# Fitting a minibinder to the strand edge of an Asgard Sm protein

The exposed edge of a β-sheet poses a double chemical problem. Its backbone needs precisely aligned hydrogen-bond partners, while the side chains around it mix greasy surface with charges that are costly to take out of water. Here a 92-residue minibinder meets such a site on an Sm domain-containing protein from the Asgard archaea. Every structure and binding outcome below comes from computation, not from experiment.

Target sequence: MNYQMAAYNSQPINRLRKAHNNFIGIKLKDNREYRGYLDAQDQHMNIVLRNAMEFYKGEKIAAYGKVFIRGNNIVWIQIDLTAEK

Starting binder: SPSEYLAEFPLPVKDKNGKVKEFAFIPWFLTLFEKFREFERENGPSPNSLEEFLALIVEELAAVIDGTFDKAAFQREMMEAFRAFMEERRRQ

Folding the sequences together gives this model.
């Protein structure tokens, strides 16, 4: 995969948009991870997860009905492409 | 915009039953760059700093994924893309 094609392409944003209502994972700068259903996102990668679970060092530490995640705290996102849309 | 620094990597993962699931791994290179600079401050810069840093990122990913994937191949793709990002940032 060529970096320029991936990094400057809007593919990742379109990929995320297609993942609406899908279960996704998000890793944050403080090493916390959230896993939940993608409820909303904007062009700044601010994200709302529904039925979210919070993980720290691999352990579930909390659950939430909804979680708001600021885009600038995100290290990576994981989307299961084999899941139904 | 922040979206200009997103990358996408296909990540085929073999689960416990031997079935391959495919994930999209979407790192935010601005955030990774900040973490890389911190890694260099703590350990000192070296010719191998990027390789060592990305190996840690790959191990973090492996720890949270339920299954196995080709770590070396994934790290090579990430390194190529991250080097291109850093080169482009230097020009600015």
């Amino acid at each position: 995969m060529n970096y320029q094609m991936a990094a400057y392409n809007s593919q990742p944003i379109n990929r995320l948009r297609k993942a609406h209502n899908n279960f996704i994972g998000i890793k944050l700068k403080d090493n916390r991870e959230y896993r939940g259903y993608l409820d909303a996102q904007d062009q700044h990668m601010n994200i709302v997860l529904r039925n979210a679970m919070e993980f720290y060092k691999g352990e579930k530490i909390a659950a939430y009905g909804k979680v708001f995640i600021r885009g600038n705290n995100i290290v990576w996102i994981q989307i299961d492409l084999t899941a139904e849309k | 915009s922040p979206s200009e620094y997103l990358a996408e990597f296909p990540l085929p993962v073999k689960d416990k039953n031997g079935k391959v699931k495919e994930f999209a791994f979407i790192p935010w290179f601005l955030t990774l760059f900040e973490k890389f600079r911190e890694f260099e401050r703590e350990n000192g810069p070296s010719p191998n700093s990027l390789e060592e840093f990305l190996a840690l990122i790959v191990e973090e990913l492996a720890a949270v994924i339920d299954g196995t994937f080709d770590k070396a191949a994934f790290q090579r793709e990430m390194m190529e893309a991250f080097r291109a990002f850093m080169e482009e940032r230097r020009r600015q």

In the starting model, binder strand 2 lies along the target's edge, with E22, A24, I26 and W28 pairing backbone to backbone with target L81, I79, I77 and V75, respectively. Binder F25, I57 and L61 gather around target W76, and binder E8 and E34 form salt bridges with target R15 and K29.

Each mutant is built on the running best and compared with it. All swaps are in the binder, and target residues are labelled as such.

## L61H and E88M

With L61H and E88M, the binder is predicted to bind the target far less readily. L61, on helix 2, rests against target W76, while E88, on helix 3, has no lasting contact. The mutant cannot be placed reliably, so its new contacts are unknown. A polar histidine is plausibly a poor substitute for leucine against an indole ring, though the paired swap leaves the blame unsettled. Both are dropped.

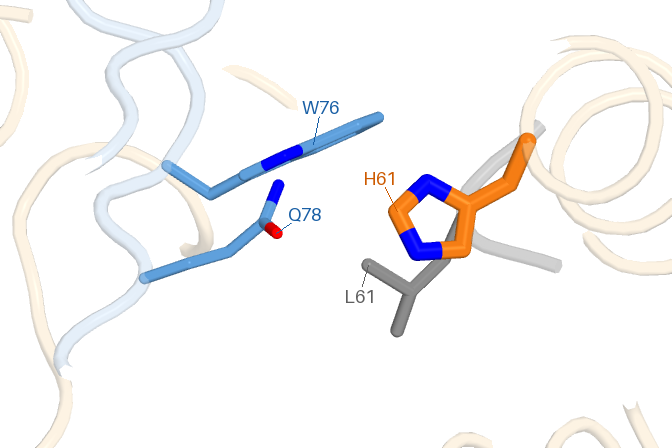
L61H is laid onto the earlier pose near target W76 and Q78, with the old side chain gray, the new one orange and target residues blue. Only one of the repeated predictions is pictured each time, with dashes for its possible hydrogen bonds; a bond that most other predictions lack is treated as absent in the text.

## E22I and A81V

E22I and A81V are expected to lower affinity sharply. E22 pairs with and leans on target L81, and A81, on helix 3, touches target Y3. No dependable pose remains after the swaps. Both add β-branched side chains, and valine is a weaker helix former than alanine, but the contacts do not identify a cause. The start remains the running best.

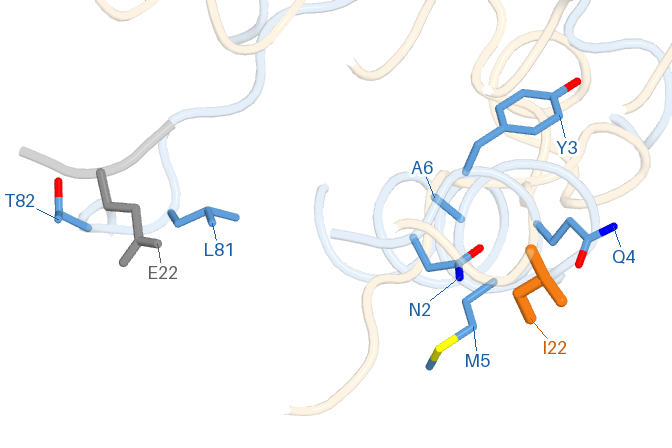
E22I is overlaid on the earlier pose beside target Y3, L81 and T82.

## F25W and V64T

For the binder carrying F25W and V64T, predicted association is strongly disfavored relative to the running best. F25, on strand 2, lies against target W76, and the backbone of V64, on helix 2, hydrogen-bonds to target R35. The mutant's placement is uncertain. The larger tryptophan may crowd the interface, or threonine may unsettle the helix. Neither is kept.

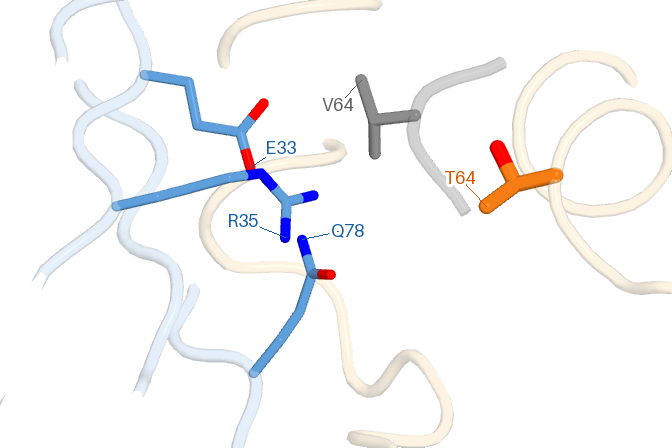
V64T appears on the earlier pose with target E33, R35 and Q78.

## F23Q and E34Q

In silico, F23Q and E34Q should lower affinity greatly. F23, on strand 2, covers target I79 and D80, while E34, on helix 1, pairs its charge with target K29. Glutamine supplies neither a ring nor a charge, and either loss might explain why no convincing complex emerges. The starting design stands.

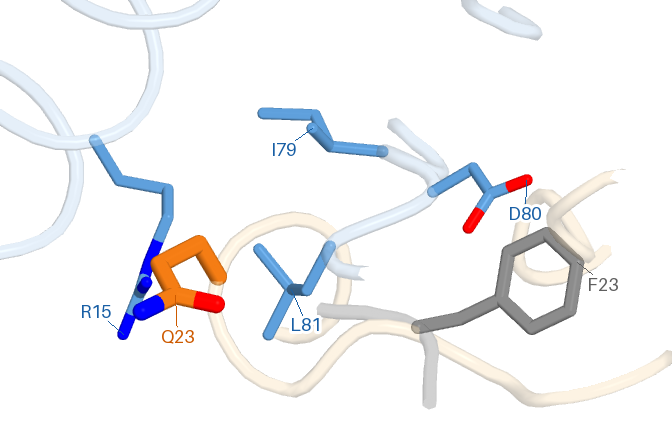
F23Q is superimposed on the earlier pose near target I79, D80 and L81.

## W28N and K35R

The model says W28N and K35R greatly strengthen the interface. At the end of strand 2, W28 presses against target M45, G71 and I74. Asparagine gives up that packing but keeps the backbone pairing with target V75 and adds a hydrogen bond to the backbone of target G71. On helix 1, R35 touches target V75 just as lysine does, and elsewhere E8 settles against target R15.

A small amide may suit this spot better than a bulky indole, although arginine's share cannot be separated out. Both swaps enter the running best.

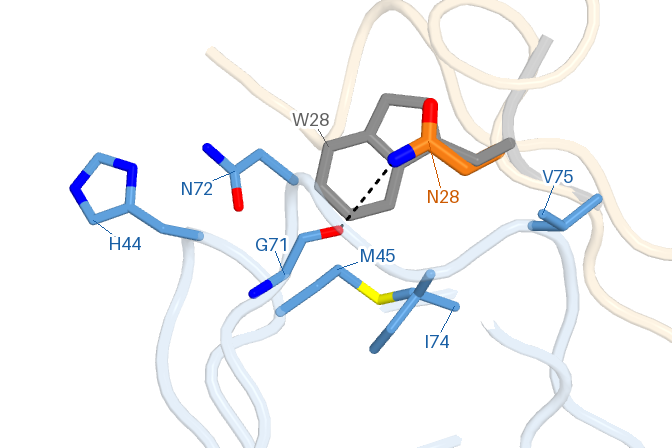
W28N is shown among target M45, G71, I74 and V75.

## E8Q and I26L

Given E8Q and I26L, the binder is predicted to engage the target much less readily. E8, on strand 1, forms a salt bridge with target R15. I26 pairs with target I77 while its side chain meets target P12 and R15. The mutant has no trustworthy pose. Leucine favors strands less than isoleucine does, which may disturb the pairing, and the lost charge could also contribute. Both swaps are discarded.

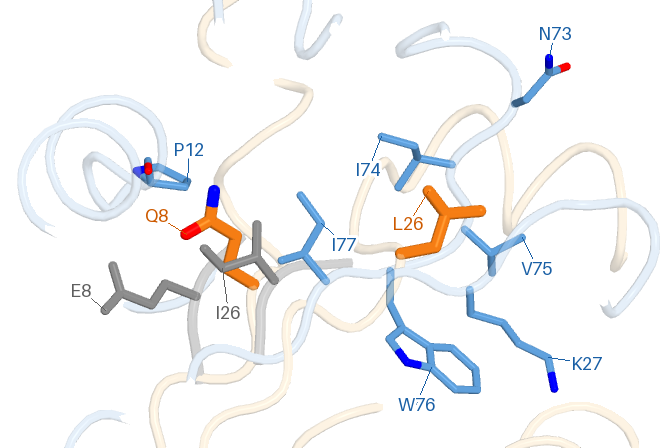
I26L and E8Q are laid onto the earlier pose, with target P12, W76 and I77 drawn.

## L6V and V64Y

L6V and V64Y are expected to lower affinity. On strand 1, V6 retains leucine's contacts with target P12 and M45. Y64 reaches beyond target E33 to target G25, R35 and Q78, hydrogen-bonding to the arginine. I65 gains target Q78, but I26 loses target P12. The added contacts may fail to offset looser packing around that proline, and the running best is unchanged.

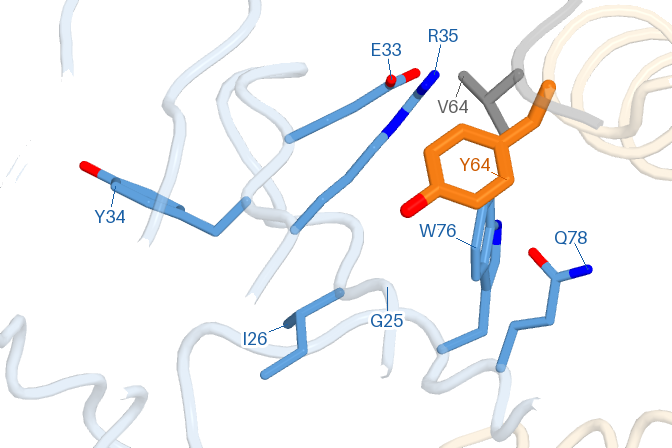
V64Y is shown with target G25, E33, R35 and Q78.

## F23L and E60D

With F23L and E60D, modelled association is disfavored relative to the running best. L23 still meets target Q78 and D80 but no longer target I79. On helix 2, the shorter D60 trades contact with target W76 for a salt bridge to target K27. An exposed ion pair may be poor compensation for uncovering the tryptophan. Neither swap carries forward.

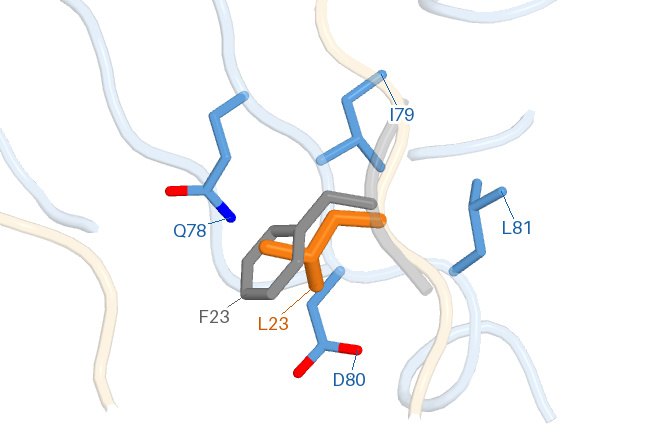
F23L is shown beside target Q78, I79 and D80.

## P27L and N28E

In silico, P27L and N28E should reduce affinity. On strand 2, P27 only grazes target V75 and W76, whereas leucine sits against the tryptophan. E28 keeps the backbone pairing with target V75 but loses the hydrogen bond to target G71. F25 also gains target Q78, while R35 leaves target V75. Unlike an amide, a carboxylate cannot donate a hydrogen bond and is costly to desolvate, which may outweigh the added packing. The pair is dropped.

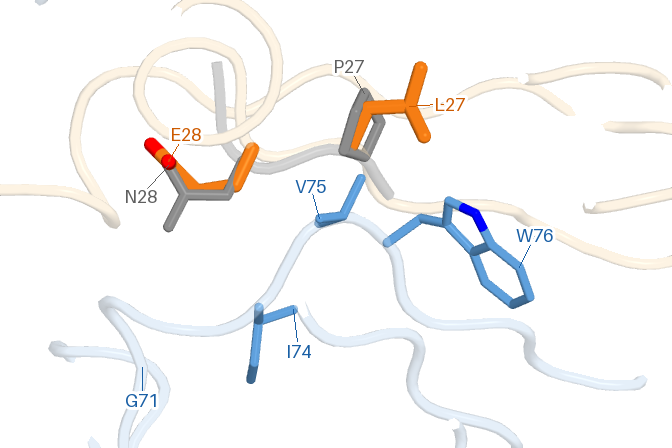
N28E and P27L are shown near target G71, V75 and W76.

## I26R and N28D

The model says I26R and N28D severely weaken the interface. I26 and N28 pair with target I77 and V75, and with both replaced, no reliable arrangement is found. Arginine brings charge to a position that contacts target P12 and the positive target R15. Aspartate keeps asparagine's shape but lacks its side-chain donor for target G71. Either could be responsible, and neither is retained.

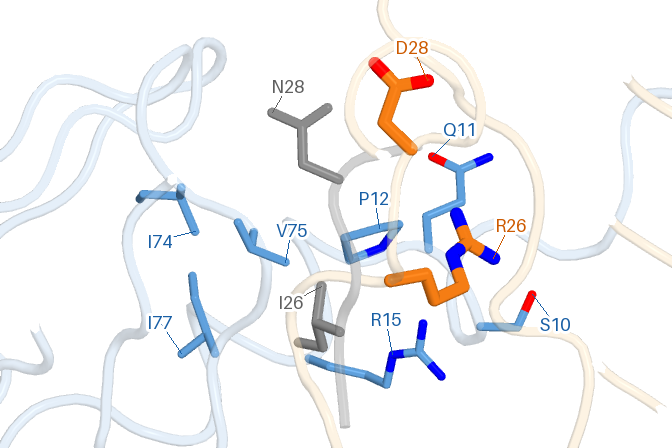
I26R and N28D are overlaid on the earlier pose near target P12, R15, V75 and I77.

## A7L and A81E

Carrying A7L and A81E, the binder is predicted to bind about as before. A7, on strand 1, brushes target P12, while leucine finds no steady partner. E81 reaches target Y3, which alanine in the running best does not. K21 gains a salt bridge with target D80 and V64 meets target R35, but A24 leaves target R15, and N28 and T31 lose their hydrogen bonds to target G71 and I74.

Gains and losses may cancel, suggesting that the bond to target G71 is not indispensable. The running best stays.

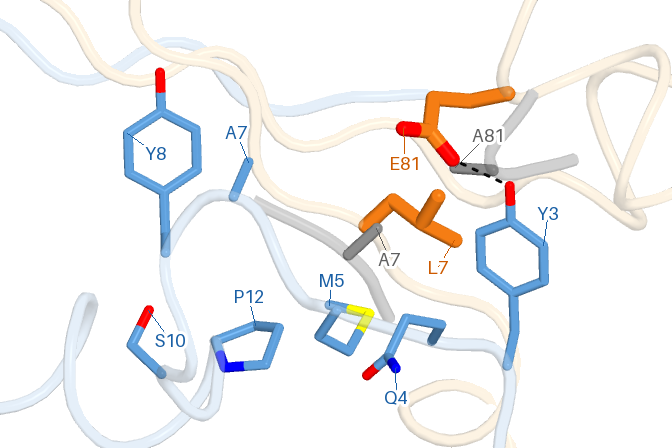
A7L and A81E are shown with target Y3, Y8 and P12.

## E8L and F23V

E8L and F23V are expected to raise affinity. L8 gives up the salt bridge with target R15 but still lies against it, and now covers target P12 as well. V23 keeps only target Q78, while neighboring A24 picks up target I79 and I26 leaves target R15.

Proline's ring and arginine's hydrocarbon stem offer nonpolar surface that leucine may exploit, and valine's preference for strands could also help. Both swaps join the running best.

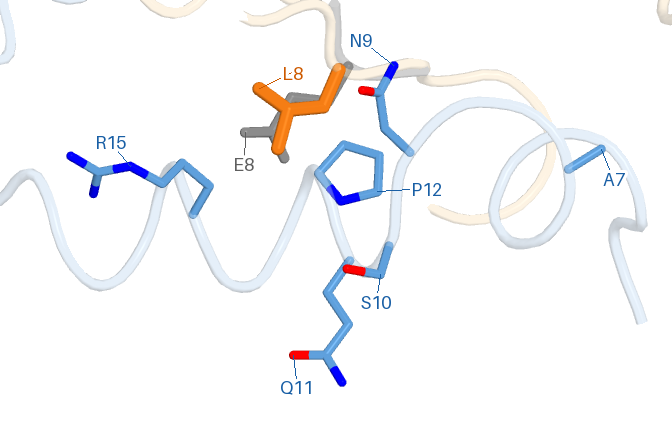
E8L is shown next to target P12 and R15.

## A81S and A84Q

For the binder carrying A81S and A84Q, computed association is on par with the running best. These helix 3 alanines merely skim target Q4 and Y8, and their replacements hold no lasting contact. V64 also slips off target E33. Such peripheral positions appear to tolerate polar side chains, but the swaps are not adopted.

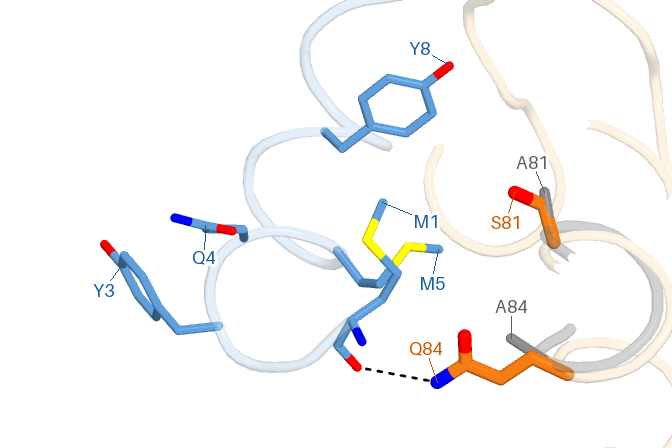
A84Q and A81S are shown near target Y3, Q4 and Y8.

## L8K and I65Y

In silico, L8K and I65Y should lower affinity steeply. Lysine replaces leucine's packing with a positive charge close to target R15. In a loop, Y65 makes only glancing contact with target Q78 and D80, little more than isoleucine does. The binder shifts, bringing P2 onto target G71 and N72 and I26 onto target I79, while T31 loses its packing against target I74. Charge repulsion is a likely cause, though it is not isolated. Both swaps are dropped.

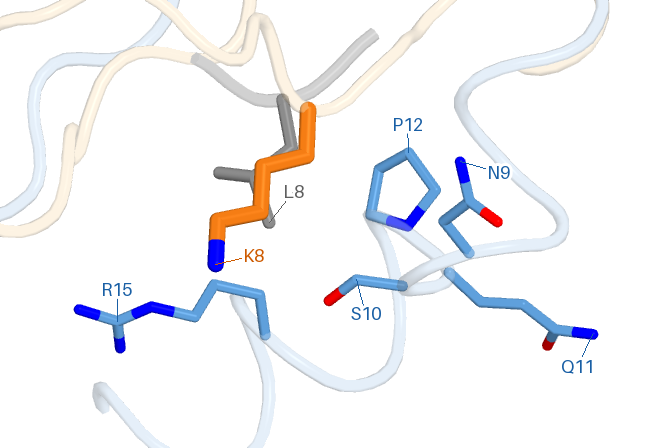
L8K is shown beside target P12 and R15.

## E4K and M86R

The model says E4K and M86R leave the interface about as strong. Loop residue 4 goes from no steady contact to brushing target A6 and A7, and residue 86, on helix 3, stays unengaged. The pose moves: S3, F29 and L32 meet target I13, M5 and V75, while losses include the salt bridge from E34 to target K29. The exchange seems roughly even, and the running best is retained.

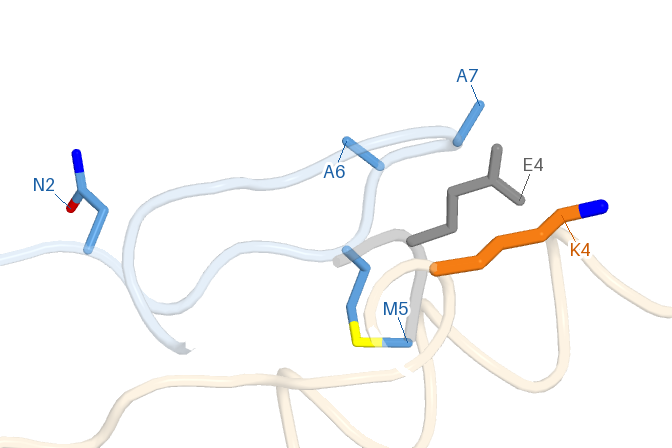
E4K is shown near target M5, A6 and A7.

## E22L and V64K

With E22L and V64K, the binder is predicted to bind less readily. L22 preserves both the pairing and the packing with target L81. K64 adds a salt bridge to valine's contact with target E33, but also approaches the positive target K27. Meanwhile R35 gains a hydrogen bond to target N31, and L61 comes off target W76. Repulsion and lost packing may outweigh the new polar contacts. Neither swap is kept.

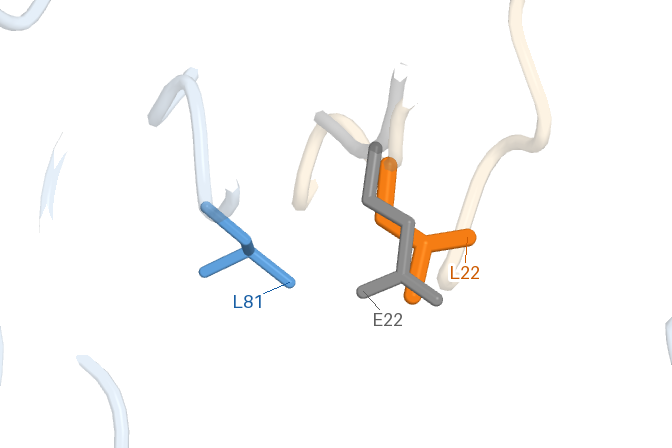
E22L is shown with target L81.

## F25V and P27F

F25V and P27F are expected to raise affinity. The smaller V25 still touches target W76, and F27 turns proline's faint contact into packing against target V75 and W76. I26 gains target L16 and I65 gains target Q78. R35 moves from target V75 to target K29, which T31 releases, and A24 loses its packing against target I79.

Moving the aromatic ring along strand 2 may cover the tryptophan better, and replacing proline may make the strand more regular. The swaps are carried forward together.

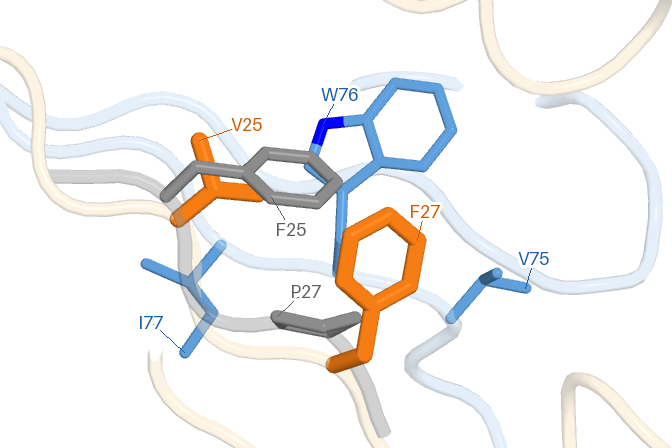
F25V and P27F are shown against target V75, W76 and I77.

## The resulting design

The best design overall combines E8L, F23V, F25V, P27F, W28N and K35R, and its predicted interface ranks far above that of the start.

Final binder: SPSEYLALFPLPVKDKNGKVKEVAVIFNFLTLFERFREFERENGPSPNSLEEFLALIVEELAAVIDGTFDKAAFQREMMEAFRAFMEERRRQ

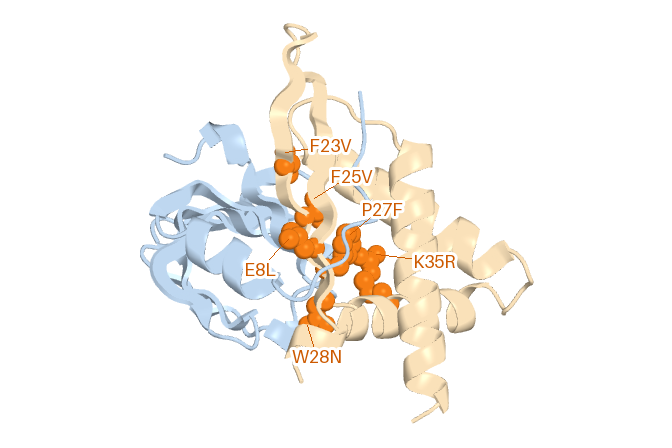
The whole final complex is shown with the target pale blue, the binder pale orange and side chains that differ from the start as orange spheres.

## What this target wants from a binder

The predictions favor a strand whose positions 22, 24, 26 and 28 pair with the target's backbone. Since the swaps come in pairs, individual side-chain preferences remain inferences. The favored strand has valines at 23 and 25, isoleucine at 26, an aromatic ring at 27 and a small neutral amide at 28.

Nonpolar packing flanks this strand. L6, L8 and I26 cover target P12, while V25, F27, I57, L61 and E60 surround target W76. At the rim, K21, E34 and E60 offer opposite charges to target D80, K29 and K27, and R35 lies against target K29. Peripheral positions 4, 7, 84 and 86 tolerate the swaps tried.

The predictions argue against charge at 26, acids at 28, and lysine at 8 or 64, where it approaches target R15 or K27. They also disfavor mutants that gain a salt bridge while pulling position 60 or 61 off target W76.